User: The target is a putative isomerase from Acidobacteriaceae, possibly just one domain of it.

Target sequence: MTNLEALHVYRRYVETWKPISDAQRKSILSEVFDENVEYLVPEYVGGTSAAIEDMERFQKQYPGAHFDIENVSTHHAVALFKWVLILPEGKVTVKGHDCIRFSPAGKIESLLTFGPASPKS

Starting nanobody: QVQLVETGGGLVQAGGSLRLSCAASGNIFSNYDMGWYRQAPGKQRELVAAIFTDGKTFYADSVQGRFTISRDNAKNAVYLQMNSLTPEDTAVYFCNAYDRSYTTLSSEHNYWGQGTQVTVSS

This is the structural model for those sequences.
Amino acid sequence: MTNLEALHVYRRYVETWKPISDAQRKSILSEVFDENVEYLVPEYVGGTSAAIEDMERFQKQYPGAHFDIENVSTHHAVALFKWVLILPEGKVTVKGHDCIRFSPAGKIESLLTFGPASPKS
Amino acid sequence: QVQLVETGGGLVQAGGSLRLSCAASGNIFSNYDMGWYRQAPGKQRELVAAIFTDGKTFYADSVQGRFTISRDNAKNAVYLQMNSLTPEDTAVYFCNAYDRSYTTLSSEHNYWGQGTQVTVSS
Repeated sequence: MTNLEALHVYRRYVETWKPISDAQRKSILSEVFDENVEYLVPEYVGGTSAAIEDMERFQKQYPGAHFDIENVSTHHAVALFKWVLILPEGKVTVKGHDCIRFSPAGKIESLLTFGPASPKS
Repeated sequence: QVQLVETGGGLVQAGGSLRLSCAASGNIFSNYDMGWYRQAPGKQRELVAAIFTDGKTFYADSVQGRFTISRDNAKNAVYLQMNSLTPEDTAVYFCNAYDRSYTTLSSEHNYWGQGTQVTVSS
């Protein structure tokens, strides 16, 4: 897995945190999430539905905000991403990390978030 | 088959600039994510810059503000403008392309150039 390959998948995933339609979000997640994805973040544990719930709460708390990717590191089928929370006016507020393991098909099979207890708190 | 050819490497004094070019064969460019990697002797290859099919970019922290990636789809080319070079930028620079038209990641969709040497003297 190269950094560019990991970025390709992860930046699609990051788009799902934007204020997009439910249909668009689900379509992107079906592209990038393994069907049995493990979503492990401080306030959520589960699969695709837990991730969607987290994304919906995020947009309710921070209307129009999104995440940018500040750094990537890869080895084998694992990537560590440094993300930054960007408010609609471009203000950076919170930074954290996602550790991702990719399936043989190149989909996200596990996503673990490290950083502040919640970018929403 | 995609072939990538890098040009523009060479010797430069610290504080100087270089512009790397990567020419791709065939009608591929609009569907490809493009990247520049570098590898110094004894070091792991690192991603320096990327430009995606939507025109968005990514830069490693070590080059942010000094390097600029760009693409010209009409010429099937990607460029890396390198300013304010330091000896730590000395490496072989590789062009990389990934074919986004496939939904499954595969090494067969991933193309590498042979590399071009950049040497920055103090």

Where does the binder sit?

Advisor: On the target's N-terminal helix, including L4, E5, L7, H8 and R11, and a nearby strand spanning I69 to V72. All structures and effects here are computed predictions, not measurements. Numbering is sequential along each chain and follows no antibody scheme.

User: Call the best design so far the parent. In the first round, how does the swap D33N change binding?

Advisor: It erodes predicted binding, so the parent stays. D33, in the binder's CDR1, rests against target L4 and hydrogen-bonds to target H8. The variant has no reliable pose. Asparagine is similar in shape but uncharged, which suggests that the carboxylate matters.

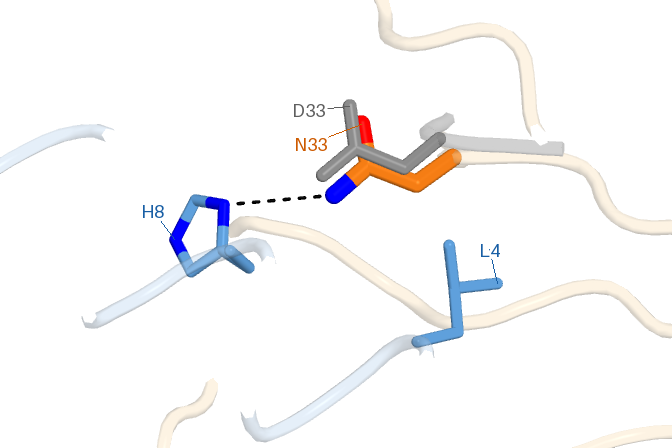
D33N beside target L4 and H8, with the old side chain gray, the new one orange and target residues blue. Only one of the repeated predictions is pictured each time, with dashes for its possible hydrogen bonds; the discussion ignores those that don't recur across predictions.

User: Would D33Q+T104Y hurt the binder's grip?

Advisor: Yes, predicted binding weakens sharply, and the pair is dropped. It replaces both the partner of target H8 and CDR3's T104, which only grazes target A105. The variant cannot be placed with confidence, and this round cannot divide the blame.

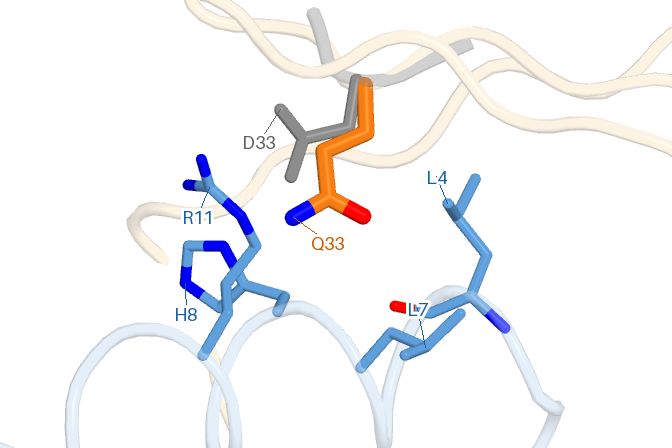
D33Q, laid onto the parent's pose, with target L4, L7, H8 and R11.

User: Does D54Y make this a better binder?

Advisor: No, a far worse one by prediction, so D54 stays. This CDR2 aspartate forms a salt bridge with target R11. Tyrosine yields no dependable pose, plausibly because a bulky neutral ring cannot replace that charge pairing.

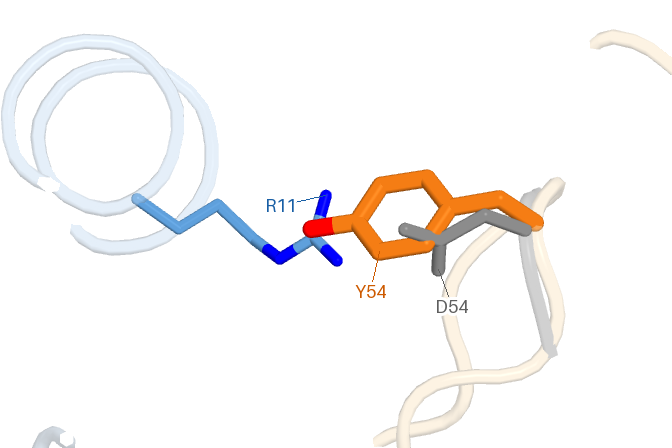
D54Y, laid onto the parent's pose, with target R11.

User: Does Y98V raise, lower or preserve binding?

Advisor: It raises predicted binding and joins the parent. In CDR3, Y98 lies against target E5, whereas valine touches both L4 and E5. A compact, branched hydrophobic side chain probably fits better beside the target's leucine.

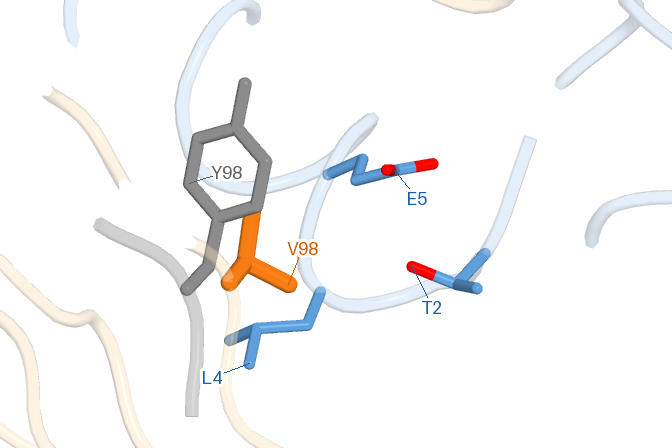
Y98V with target T2, L4 and E5.

User: Is F58W+E108F enhancing, neutral or detrimental for affinity?

Advisor: Enhancing, as modelled, and both swaps carry forward. CDR2's F58 sits against target L7, I69 and V72. Tryptophan keeps L7 and V72 and hydrogen-bonds to the I69 backbone, using a ring NH that phenylalanine lacks. In CDR3, neither E108 nor F108 makes lasting contact. Elsewhere, binder L47 and D61 gain contact with target L4 and E70 respectively, and binder K56 no longer sits close to the like charge of target R11. The hydrogen bond is an appealing explanation, but neither swap is tested alone.

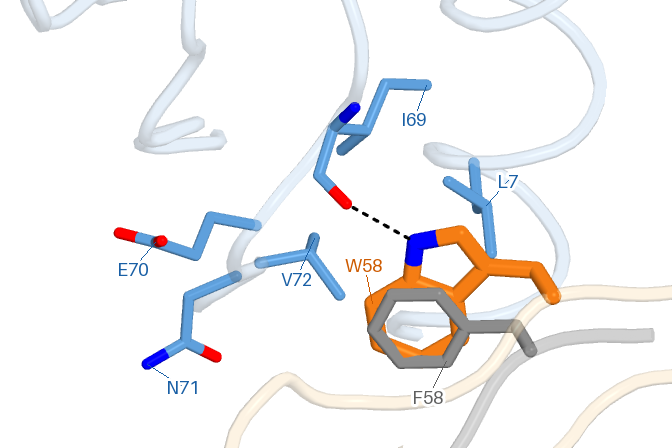
F58W with target L7 and I69 to V72.

User: What does D33Q alone do to binding?

Advisor: It severely erodes predicted binding and is discarded. D33 still meets target L4 and H8 in this parent, while the variant finds no convincing pose. Glutamine's extra length or missing charge may be responsible.

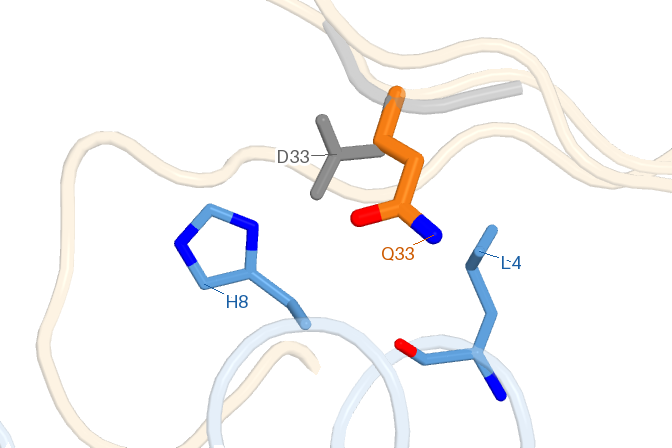
D33Q, laid onto the parent's pose, with target L4 and H8.

User: Would R100H+L105F loosen the grip?

Advisor: No, binding is expected to hold steady, and the parent stays. In CDR3, histidine still leans on target H8 but loses arginine's hydrogen bond to it. L105 touches target M1, while F105 has no consistent partner. Those lost contacts seem dispensable here, unless the swaps offset each other.

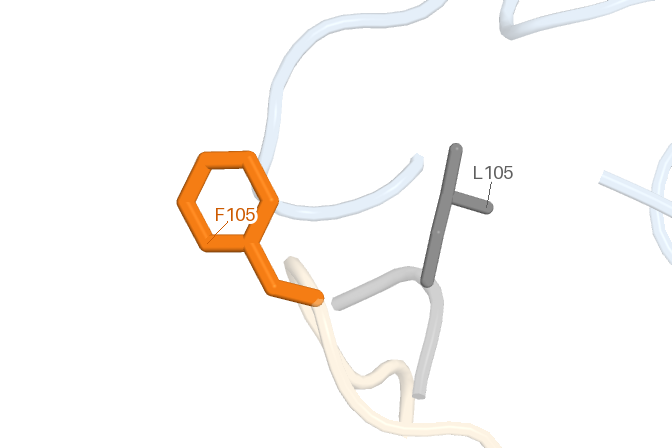
L105F, with the parent laid onto the new pose and no target residue close enough to draw.

User: Does D33Q+D99G make a better binder?

Advisor: No, it is predicted to be about the same, so the pair is not kept. Q33 touches target H8 but loses the hydrogen bond and the L4 contact. CDR3 position 99 has no stable contact before or after. Binder S106 now meets target A105, and binder R100 loses its hydrogen bond to H8. Since D33Q alone is so damaging, glycine appears to compensate, perhaps by letting the loop rearrange.

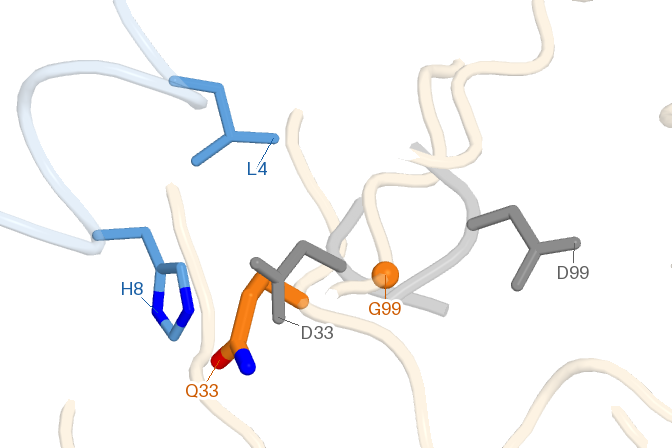
D33Q+D99G with target L4 and H8.

User: Does K56V raise, lower or preserve binding?

Advisor: It preserves predicted binding, leaving the parent unchanged. Both lysine and valine at this CDR2 position merely brush target R11, so there seems little to lose or gain.

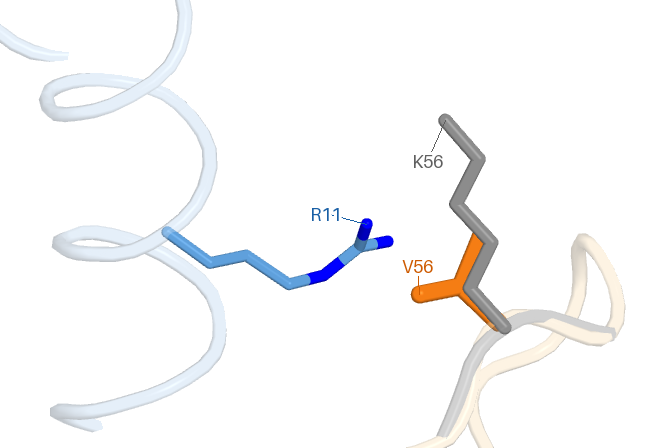
K56V with target R11.

User: How would you classify D33Q+T104S: enhancing, neutral or detrimental?

Advisor: Strongly detrimental in the prediction, and it is set aside. In the parent, D33 engages target L4 and H8, while T104 just skims target P104. The variant's placement is uncertain. D33Q alone does similar damage, so T104S need not be at fault, but it offers no evident rescue.

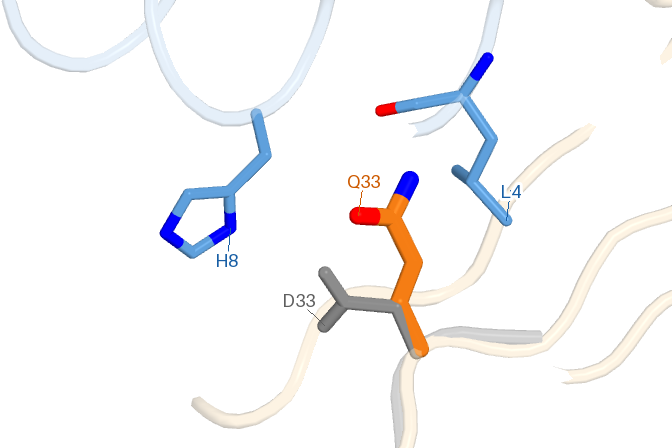
D33Q, laid onto the parent's pose, with target L4 and H8.

User: How does W58K change binding?

Advisor: It greatly erodes computed binding, so W58 remains. Tryptophan covers target L7 and V72 and bonds to the I69 backbone. Lysine gives no trustworthy pose, probably because a slim, charged chain is a poor cover for that hydrophobic patch.

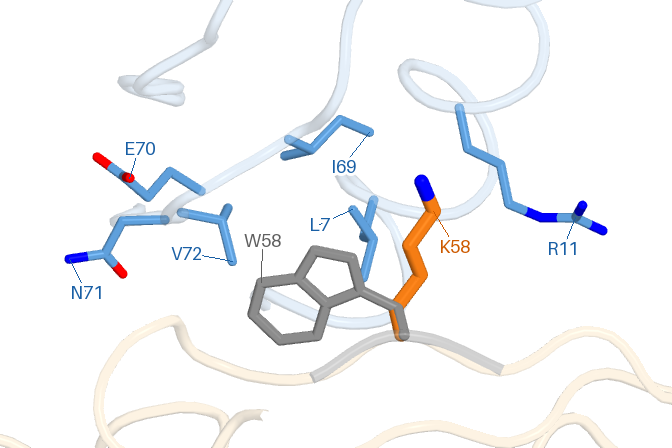
W58K, laid onto the parent's pose, with target L7, R11 and I69 to V72.

User: Would W58I+N110T hurt the grip?

Advisor: Yes, modelled binding falls steeply, and neither swap is kept. Isoleucine is hydrophobic but lacks tryptophan's broad ring and its donor for target I69. In CDR3, N110 hydrogen-bonds to target E5, which the shorter threonine may not reach. No reliable pose emerges, and either swap or both could be responsible.

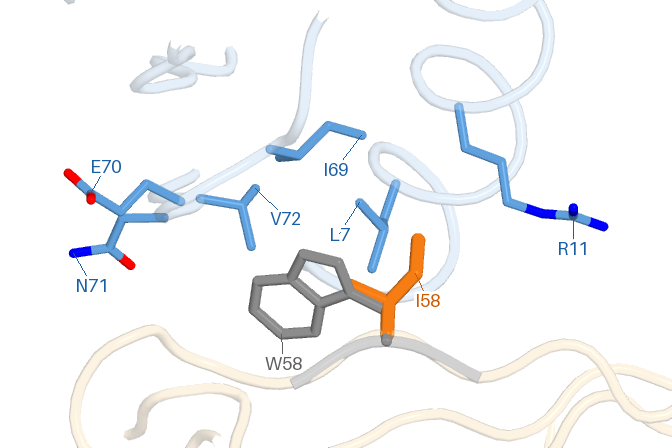
W58I, laid onto the parent's pose, with target L7, R11 and I69 to V72.

User: Is the binder better with F52Q+T103I?

Advisor: No, it is predicted to be much worse, and the parent stands. CDR2's F52 lies across target L4, L7, H8 and R11, while CDR3's T103 hardly reaches target A105 and G106. Losing the aromatic ring is the likelier cause, though the swaps are not separated and the variant has no clear pose.

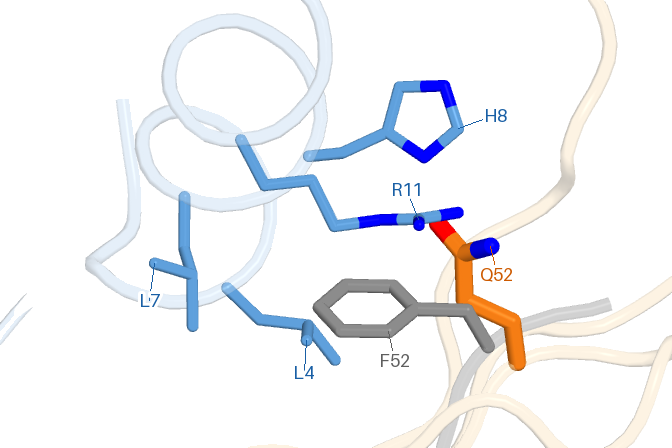
F52Q, laid onto the parent's pose, with target L4, L7, H8 and R11.

User: Does D99G alone raise, lower or preserve binding?

Advisor: It raises predicted binding and enters the parent. Neither aspartate nor glycine holds a target contact, so the effect looks indirect. Binder F108 now reaches target M1 and V9, while binder D33, F52 and D61 lose their packing against target L4, H8 and E70 respectively. Added flexibility or the removed charge may let CDR3 settle more favorably.

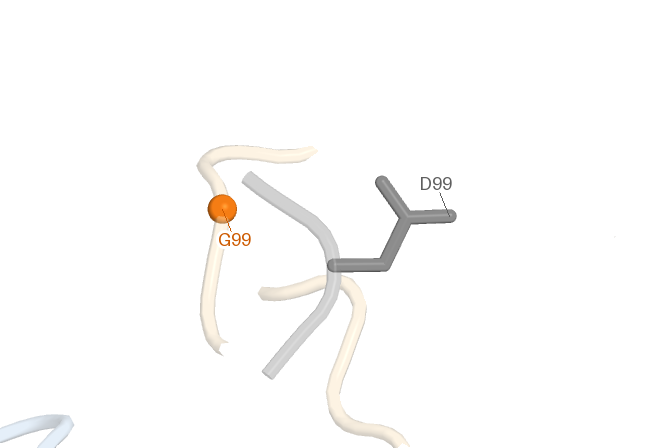
D99G, with no target residue close enough to draw.

User: Is K56Y+S106Q enhancing, neutral or detrimental?

Advisor: Enhancing, by prediction, and both swaps are kept. In this parent, K56 forms a salt bridge with target E15 but also sits near the positive target K18. Tyrosine instead lies against target R11. CDR3 position 106 has no persistent contact either way, while binder F52 and R100 gain packing against target L4 and G106 respectively. An aromatic face suits arginine and avoids charge repulsion, which may help, but the credit belongs to the pair.

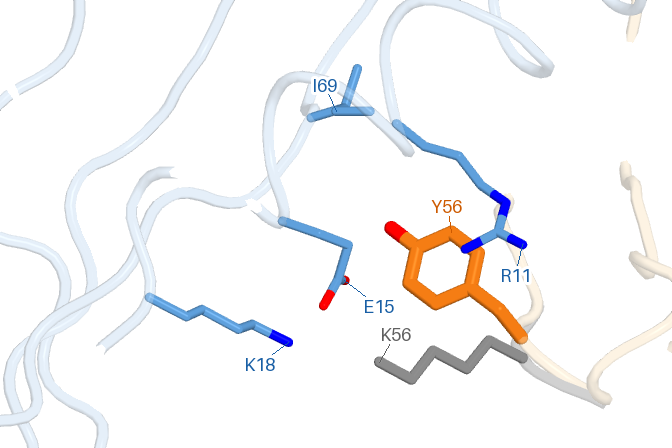
K56Y with target R11, E15, K18 and I69.

User: Which design comes out best overall?

Advisor: The one carrying K56Y+F58W+Y98V+D99G+S106Q+E108F. It is predicted to bind far better than the start, with a confidently modelled interface.

Final sequence: QVQLVETGGGLVQAGGSLRLSCAASGNIFSNYDMGWYRQAPGKQRELVAAIFTDGYTWYADSVQGRFTISRDNAKNAVYLQMNSLTPEDTAVYFCNAVGRSYTTLQSFHNYWGQGTQVTVSS

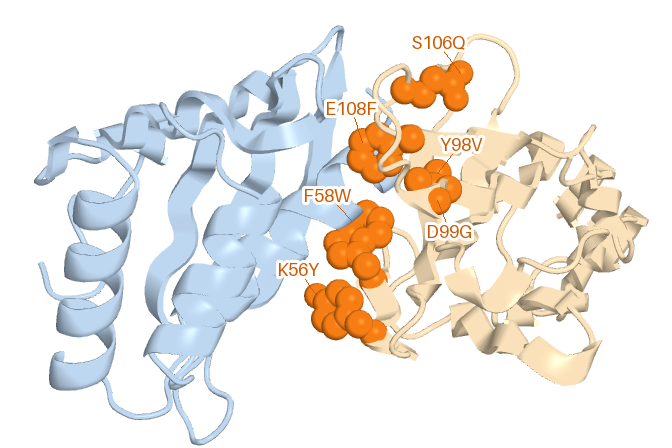
The whole final complex, with the target pale blue, the binder pale orange and side chains that differ from the start as orange spheres.

User: What does this target want from a binder?

Advisor: The predictions favor an aromatic CDR2, with F52 across the target helix, W58 over target L7 and V72 and bonded to the I69 backbone, and possibly Y56 against target R11. Around these rings they favor short acidic side chains, with binder D33 meeting target H8 and binder D54 meeting target R11.

In CDR3, they favor a compact hydrophobic V98 beside target L4 and E5, and glycine at 99. In the final model, binder F108 lies against target M1, E5 and H8, and binder N110 hydrogen-bonds to E5, though neither is tested alone.

They argue against amides at binder position 33, where glutamine breaks even only alongside D99G, and against tyrosine at 54 or lysine at 58. More tentatively, they warn against giving up the aromatic ring at either 52 or 58.